Fitting a minibinder to an archaeal UPF0179 protein

How does a small protein cover exposed hydrophobic side chains while also satisfying the charges and backbone groups that lie among them? That was the problem posed by the strands, loops and helices of this site on DRN92_02850, a UPF0179 protein from a Thermoproteota archaeon.

The target sequence, possibly one domain of the protein, was: MSSIIALLPQTLAKKGFRFVLLAETENCRDCRLRKVCIENLEAERSYEVDEVRKKSFRCPVYGEMRVCRIKPVREFLLTIPKNDAVEGVTIRYSGHGCQELTCPNFDLCNPVGVKARDEIKIMKVSKLKDPCKLGLDLAKCSVSLLL

The starting minibinder, 71 residues long, was: GAVLVLDKEYGESANPPNSKDRIYFAEAREEDGKIVVRVTTKDETVDFTADTWEEARKKIYDRYGVVLKLI

Here is the predicted structure of the unmutated complex.
């Protein structure tokens, strides 16, 4: 099991905290902490804090940063069209995202940490609590990301 | 749970990455039956309170142009 190290702001450095690296800021290009802070991370992938260590560093953007051991998140909840939502099957995620910010399914339809064309194994299929406002026939699925 | 800021995709976003309103991070929690999201930007830390996560997301979008997603 490989150990991944990253720096997180002190206020977010808690066991179980999940985060995504979106993009580095301009300050990170030449930052002396880059190797320990973000170079171990793949952008647009989700990670979870496994251990918060005592050592810290100061970031000019985020302030006090704690050294954390993290692990990639490989399990997600998301929507899949019912015709494709078969337990045990591996599919290529294409997304069908909804732009309705107030939709109760927004996060399921716009998951973080799963990219277009990722291979995902469908672990469980269940009914959406709130039906799709656009009339799409969707299932709520627990999936495992295959990397 | 906790929420890390998710900007619109960098190269295709209408929100410039170096704007003064860029969110550095955010944390969401439930407090007394309400959703409270603490948003940290370059210049400020602000709490947004709403009855639902969807309402909080819209308030934050209206103020910063950033769509937050739960992880």
């Amino acid at each position: 099991m490989s150990s991944i190290i990253a720096l997180l702001p002190q206020t977010l450095a808690k066991k179980g905290f999940r985060f995504v690296l979106l993009a580095e800021t301009e300050n990170c290009r030449d930052c002396r902490l880059r190797k320990v802070c973000i170079e171990n991370l793949e952008a647009e992938r989700s990670y979870e804090v496994d251990e918060v260590r005592k050592k810290s560093f100061r970031c000019p953007v985020y302030g006090e940063m704690r050294v954390c051991r993290i692990k990639p998140v490989r399990e997600f909840l998301l929507t899949i069209p019912k015709n494709d939502a078969v337990e045990g099957v591996t599919i290529r995620y294409s997304g069908h995202g909804c732009q309705e910010l107030t939709c109760p399914n927004f996060d399921l339809c716009n998951p973080v940490g799963v990219k277009a064309r990722d291979e995902i194994k469908i672990m469980k299929v269940s009914k959406l609590k709130d039906p799709c406002k656009l009339g799409l026939d969707l299932a709520k699925c627990s999936v495992s990301l295959l990397l | 749970g906790a929420v890390l800021v998710l900007d619109k995709e960098y190269g295709e976003s209408a929100n410039p990455p170096n704007s003064k309103d860029r969110i550095y991070f955010a944390e969401a929690r439930e407090e007394d039956g309400k959703i409270v999201v603490r948003v940290t930007t370059k210049d400020e830390t602000v709490d947004f309170t709403a009855d639902t996560w969807e309402e909080a997301r819209k308030k934050i979008y209206d103020r910063y142009g950033v769509v937050l997603k739960l992880i």

Every structure and binding effect I describe was computed, and none was measured. Each candidate was made from the best design so far, the incumbent, and compared with it.

If I had to sum up the prediction for Y24I in a word, it would be neutral. Tyr24, on the binder's third strand, had rested against target Val61 and Tyr62. The variant could not be placed reliably, so its contacts offered no explanation, and the starting design stayed.

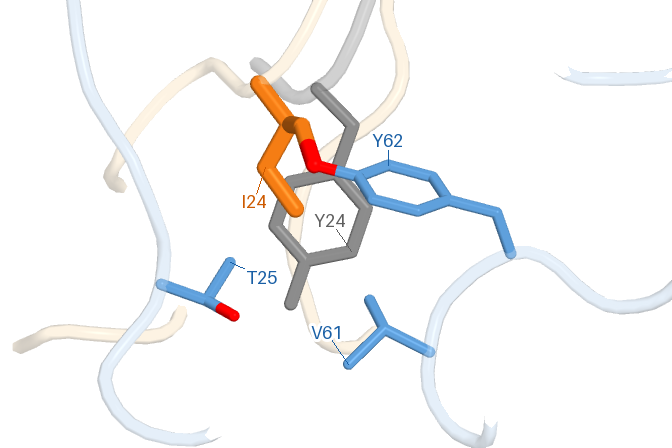
Y24I near target Val61 and Tyr62, with the old side chain gray, the new one orange and target residues blue. In every panel, a dashed line is a polar contact in that particular model; some don't hold up in repeat predictions, and the text doesn't count them.

The Y24R/L68Q variant showed poorer predicted binding. It put a charge where binder Tyr24 had met target Val61 and Tyr62, and an amide where binder Leu68 had grazed target Dsp-free Asp107. Lost hydrophobic character may have hurt, but no dependable pose emerged.

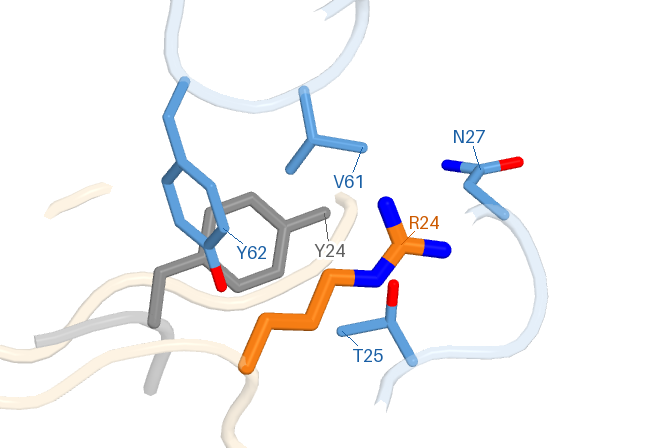
Y24R beside target Thr25, Asn27, Val61 and Tyr62.

The A2Q/L4F/K69Y mutant was expected to bind much as the incumbent did. Binder Gln2 kept the contact with target Phe17, and Tyr69 kept those with target Phe106, Asn110 and Val112. As the pose shifted, binder position 4 exchanged target Phe19 and Val20 for Leu12 and Phe17, apparently an even trade. Nothing was carried forward.

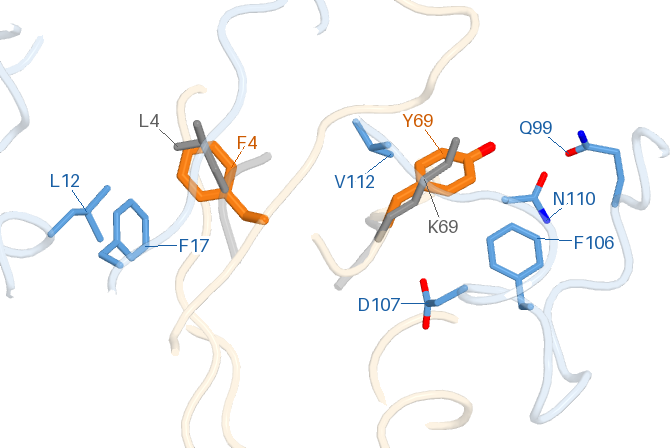
K69Y and L4F with target Leu12, Phe17, Phe106, Asn110 and Val112.

As a variant of the incumbent, L4N/R57M/V67W was a weaker binder in the prediction. Binder Leu4 had touched target Phe19 and Val20, while binder Arg57 and Val67 had shared target Leu101 and Phe106. The arginine had also made a salt bridge to target Asp107 and a hydrogen bond to the Leu101 backbone. Methionine could supply neither, though the new pose was uncertain and the blame could not be divided.

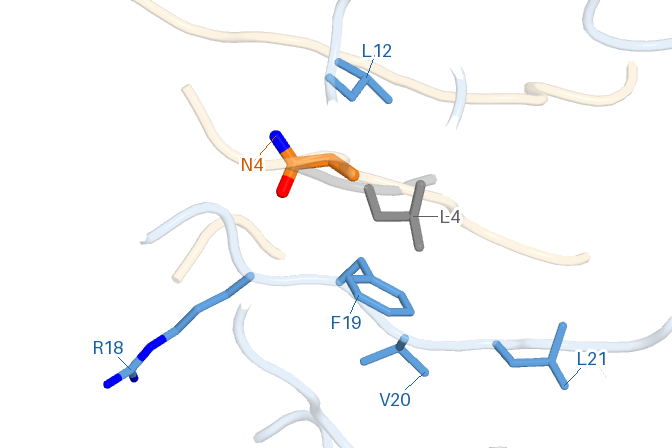
L4N, overlaid on the earlier pose, near target Phe19 and Val20.

In a word, the computed effect of L4V/E54S was neutral, and the incumbent stayed. Both binder side chains became shorter, including the helix residue that had lain against target Thr102 and Pro104. Their full length seemed dispensable, although no trustworthy pose showed why.

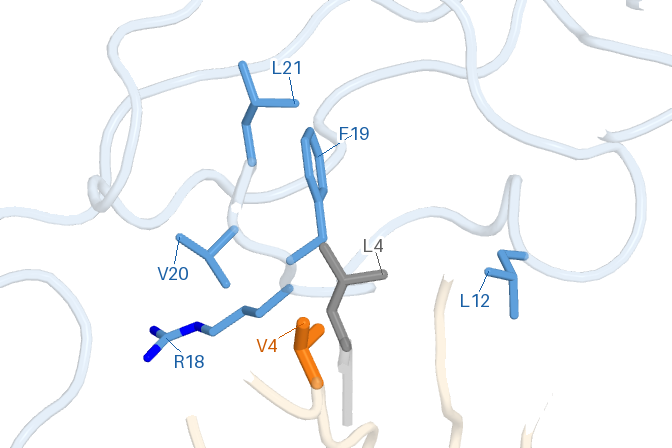
L4V beside target Arg18, Phe19 and Val20.

The L4M/R57N variant showed poorer modelled binding and had no settled placement. Methionine kept binder position 4 hydrophobic, whereas asparagine removed the reach and charge of Arg57. I suspected the lost salt bridge, but this pair did not isolate it.

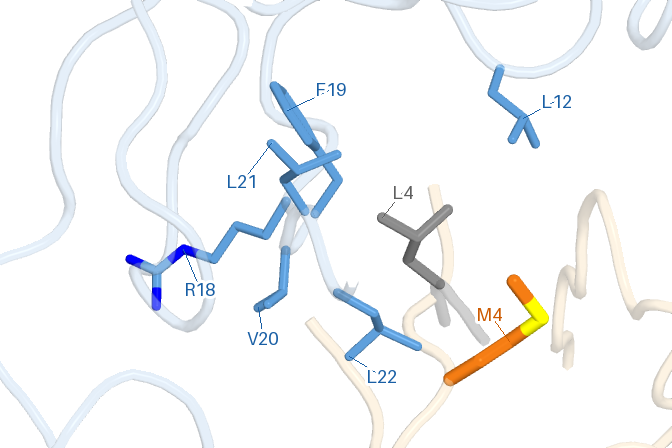
L4M, overlaid on the earlier pose, near target Phe19, Val20 and Leu21.

The Y10F mutant was predicted to bind about as well as the incumbent and was not kept. Tyr10, on the binder's second strand, had no lasting target contact, so its hydroxyl may have had little to offer. Where the phenylalanine sat remained unclear.

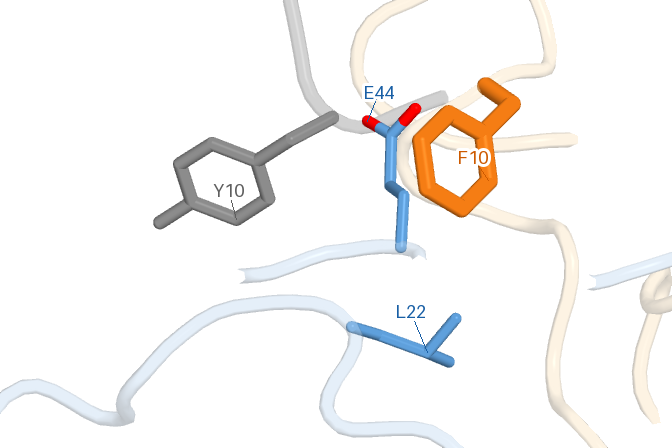
Y10F, overlaid on the earlier pose, with target Leu22 and Glu44.

Relative to the incumbent, L6M/R57F was computed to be a weaker binder. Binder Leu6 had nestled against target Val20, Leu22 and Val112, and methionine preserved its greasy character. Phenylalanine at binder position 57, however, could form no salt bridge with target Asp107. Without a reliable pose, that remained only a plausible cause.

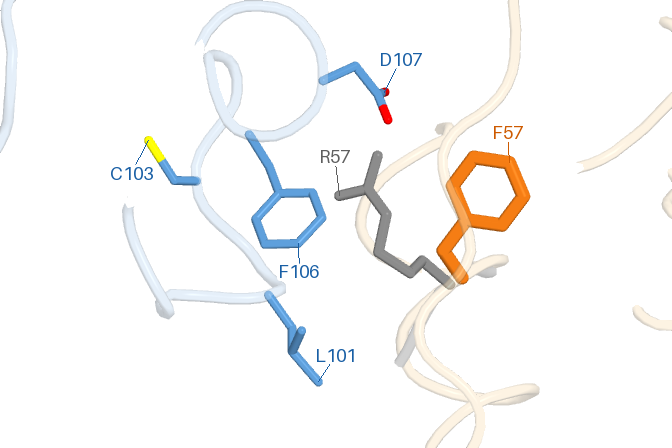
R57F, overlaid on the earlier pose, near target Leu101, Phe106 and Asp107.

My word for the V3F/V5A prediction was neutral, and neither substitution was retained. On the binder's first strand, Val3 had lacked a steady partner and Val5 had only brushed target Leu22. Perhaps little was at stake, though the variant's placement was unresolved.

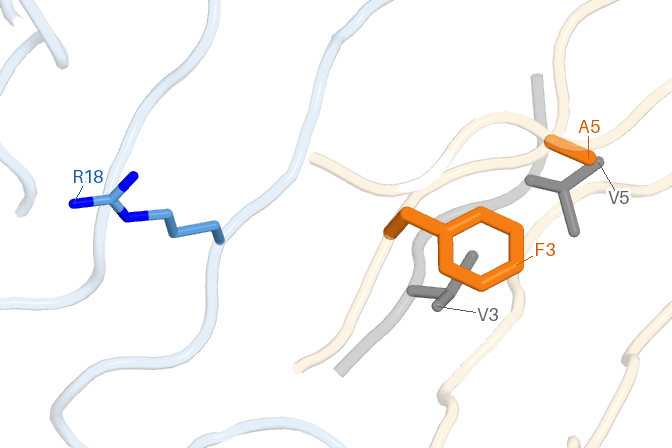
V3F and V5A with target Arg18.

The S13Y/P16F variant showed better predicted binding and became the incumbent. Neither original residue had engaged the target steadily. Now Phe16, in a binder loop, lay among target Leu7, Pro9, Phe19, Tyr62 and Met65, and formed a backbone-to-backbone hydrogen bond with target Val20. Binder Tyr13 only skimmed target Leu12 and Phe17, while a shift in pose let binder Glu12 pair with target Lys14. Replacing proline supplied both an aromatic ring and a backbone NH, an appealing explanation, but the two substitutions shared the credit.

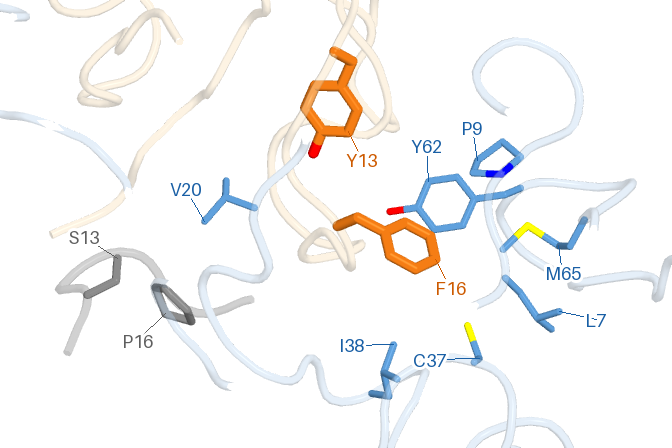
P16F and S13Y, with the old binder overlaid on the new pose, near target Leu7, Pro9, Val20, Tyr62 and Met65.

The F16M/R57M mutant was expected to bind far less avidly than this incumbent. It gave up both the binder's newly seated ring and its salt bridge to target Asp107. Disturbing separate patches at once might explain so large a loss, but there was no credible pose to inspect.

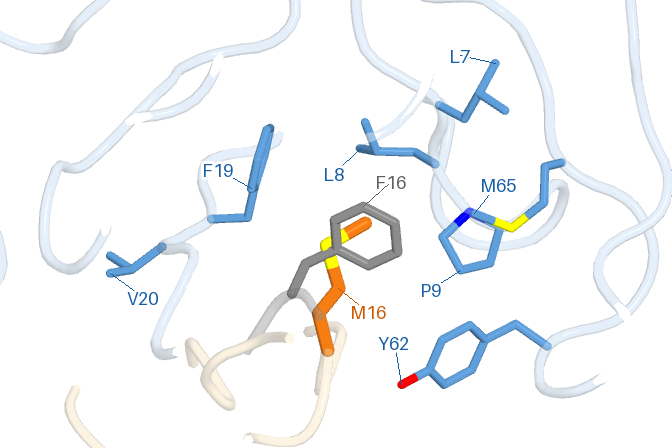
F16M among target Leu7, Pro9, Phe19, Tyr62 and Met65.

As a variant of the incumbent, Y10F/E12A/E54Q was a stronger predicted binder, and it took over. Binder Phe10 met target Lys14, Gly16 and Phe17, where tyrosine had found no steady partner. Binder Ala12 surrendered the salt bridge to Lys14, and Gln54 stayed against target Thr102 and Pro104. Elsewhere, binder Asp7 gained contact with target Phe17 and a hydrogen bond to the Arg18 backbone. Since Y10F alone had earlier been neutral, any benefit from it probably depended on its new surroundings.

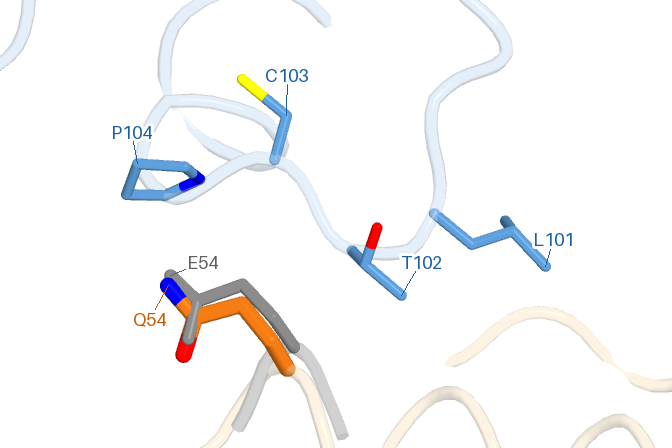
E54Q beside target Thr102, Cys103 and Pro104.

Summed up in a word, the prediction for F10V was worse. The binder's valine still touched target Phe17 but no longer reached Lys14 or Gly16. This lone substitution suggested that the patch called for the breadth of a ring as well as hydrophobicity.

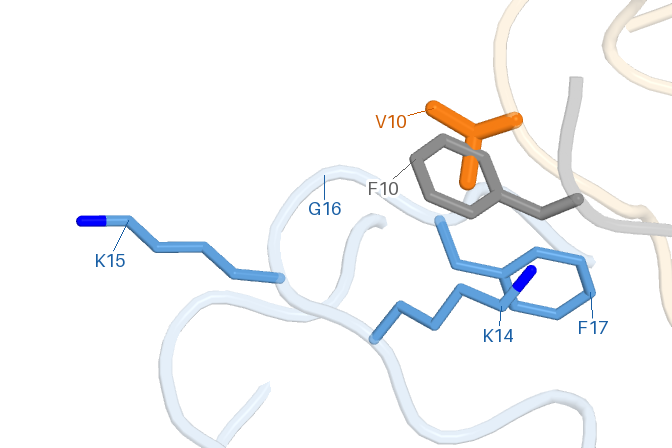
F10V with target Lys14, Lys15, Gly16 and Phe17.

The Y13S/N15L/F16Y variant showed essentially unchanged computed binding and was set aside. By now the incumbent's contacts had rearranged: its Tyr13 lay against target Leu8, Pro9, Phe17 and Tyr62, and its Phe16 touched only target Leu22. Serine lost most of that tyrosine's packing, and Leu15 traded the binder's hydrogen bonds to the backbone of target Val20, Leu22 and Ala23 for packing against Leu22. Binder Tyr16 reached target Leu21 and Tyr62, so the new contacts may have offset the losses.

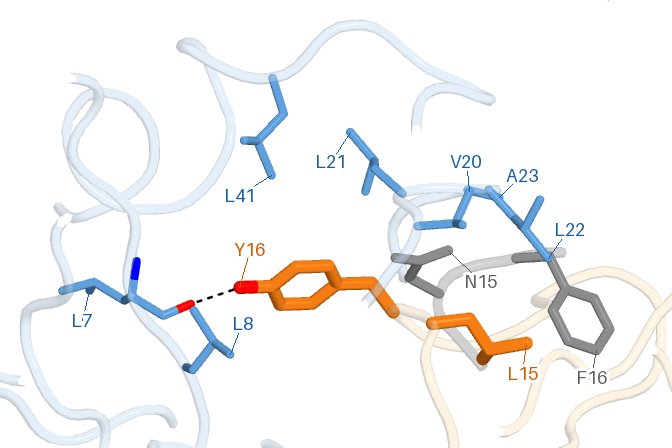
F16Y and N15L, with the old binder overlaid on the new pose, near target Val20, Leu21, Leu22 and Ala23.

The R57Y mutant was expected to bind less avidly than the incumbent. The binder's tyrosine still touched target Phe106 and even hydrogen-bonded to Asp107, but the salt bridge and the contacts with target Leu101 were gone. With position 57 changed alone, I inferred that a long, positive side chain suited this spot, in keeping with the earlier losses involving methionine, asparagine and phenylalanine.

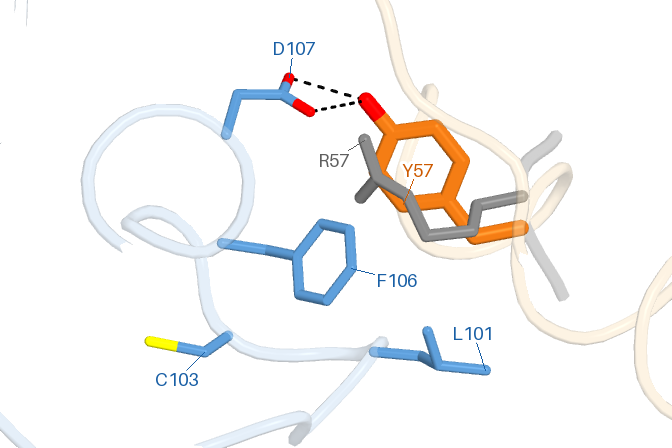
R57Y beside target Leu101, Phe106 and Asp107.

Set against the incumbent, D7M/Y24M/Q54L was a weaker binder in the model. Binder Met7 lost the aspartate's hold on target Phe17 and the Arg18 backbone. Binder Met24 retained target Val61 and Tyr62, while Leu54 kept target Thr102 but let go of Pro104. The missing hydrogen bond may have mattered, although the whole pose also moved.

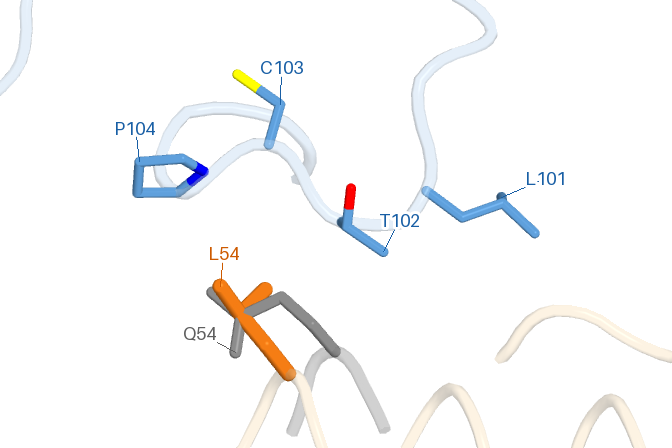
Q54L near target Leu101, Thr102 and Pro104.

If I had to sum up the prediction for Y24I on this incumbent, it would be far better, and the substitution was kept. Binder Ile24 held target Tyr62 but released Val61, neighboring Phe25 gained target Leu12, and Arg57 lost its hydrogen bond to the target's Leu101 backbone. A compact, branched residue suited to a strand may have helped its neighbor settle, but the contacts hardly explained so large a gain. The same substitution had been neutral in the starting design, so its value evidently depended on the intervening changes.

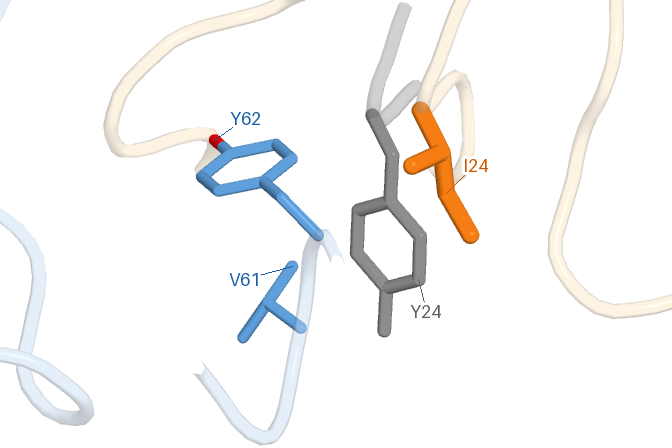
Y24I beside target Val61 and Tyr62.

That candidate was the best overall, carrying Y10F/E12A/S13Y/P16F/Y24I/E54Q. It was predicted to bind far better than the start, with a confidently modelled interface.

Its sequence was: GAVLVLDKEFGAYANFPNSKDRIIFAEAREEDGKIVVRVTTKDETVDFTADTWQEARKKIYDRYGVVLKLI

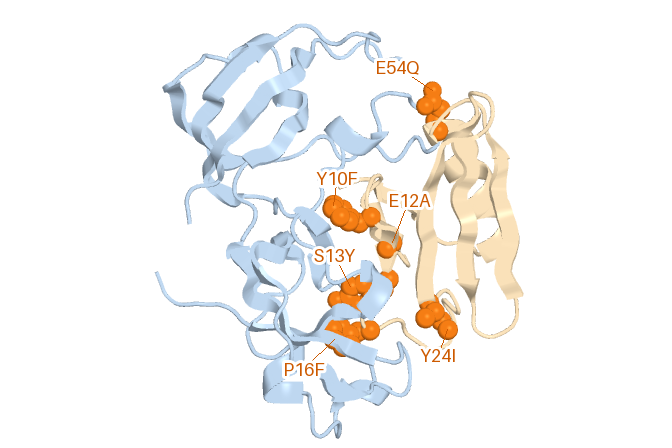
The final complex, with the target pale blue, the binder pale orange and side chains that differ from the start as orange spheres.

So what did this target want? The predictions favored an aromatic ring at binder position 10, spread over target Lys14, Gly16 and Phe17, and, in the improved background, isoleucine at 24 against target Tyr62. Binder Tyr13 and Phe25 covered target Pro9, Leu12 and Tyr62. Aromatics at binder positions 13 and 16 helped as a pair, although Phe16 ended without a steady contact and that stretch tolerated another combination. Binder Val3, Val5, Val67 and Ile71 supplied further nonpolar contacts, none tested alone.

Among polar residues, the predictions most clearly favored arginine at binder position 57, lying along target Leu101 and Phe106 and pairing with Asp107. With less direct support, the best design also used Asp7 to engage target Arg18, Asn15 to bond to the target backbone, and Gln54 beside target Thr102 and Pro104. The changes to avoid, by these predictions, were replacing the binder's Arg57, shrinking its Phe10 to valine and, more tentatively, putting a charge at 24 or making 7 and 54 hydrophobic.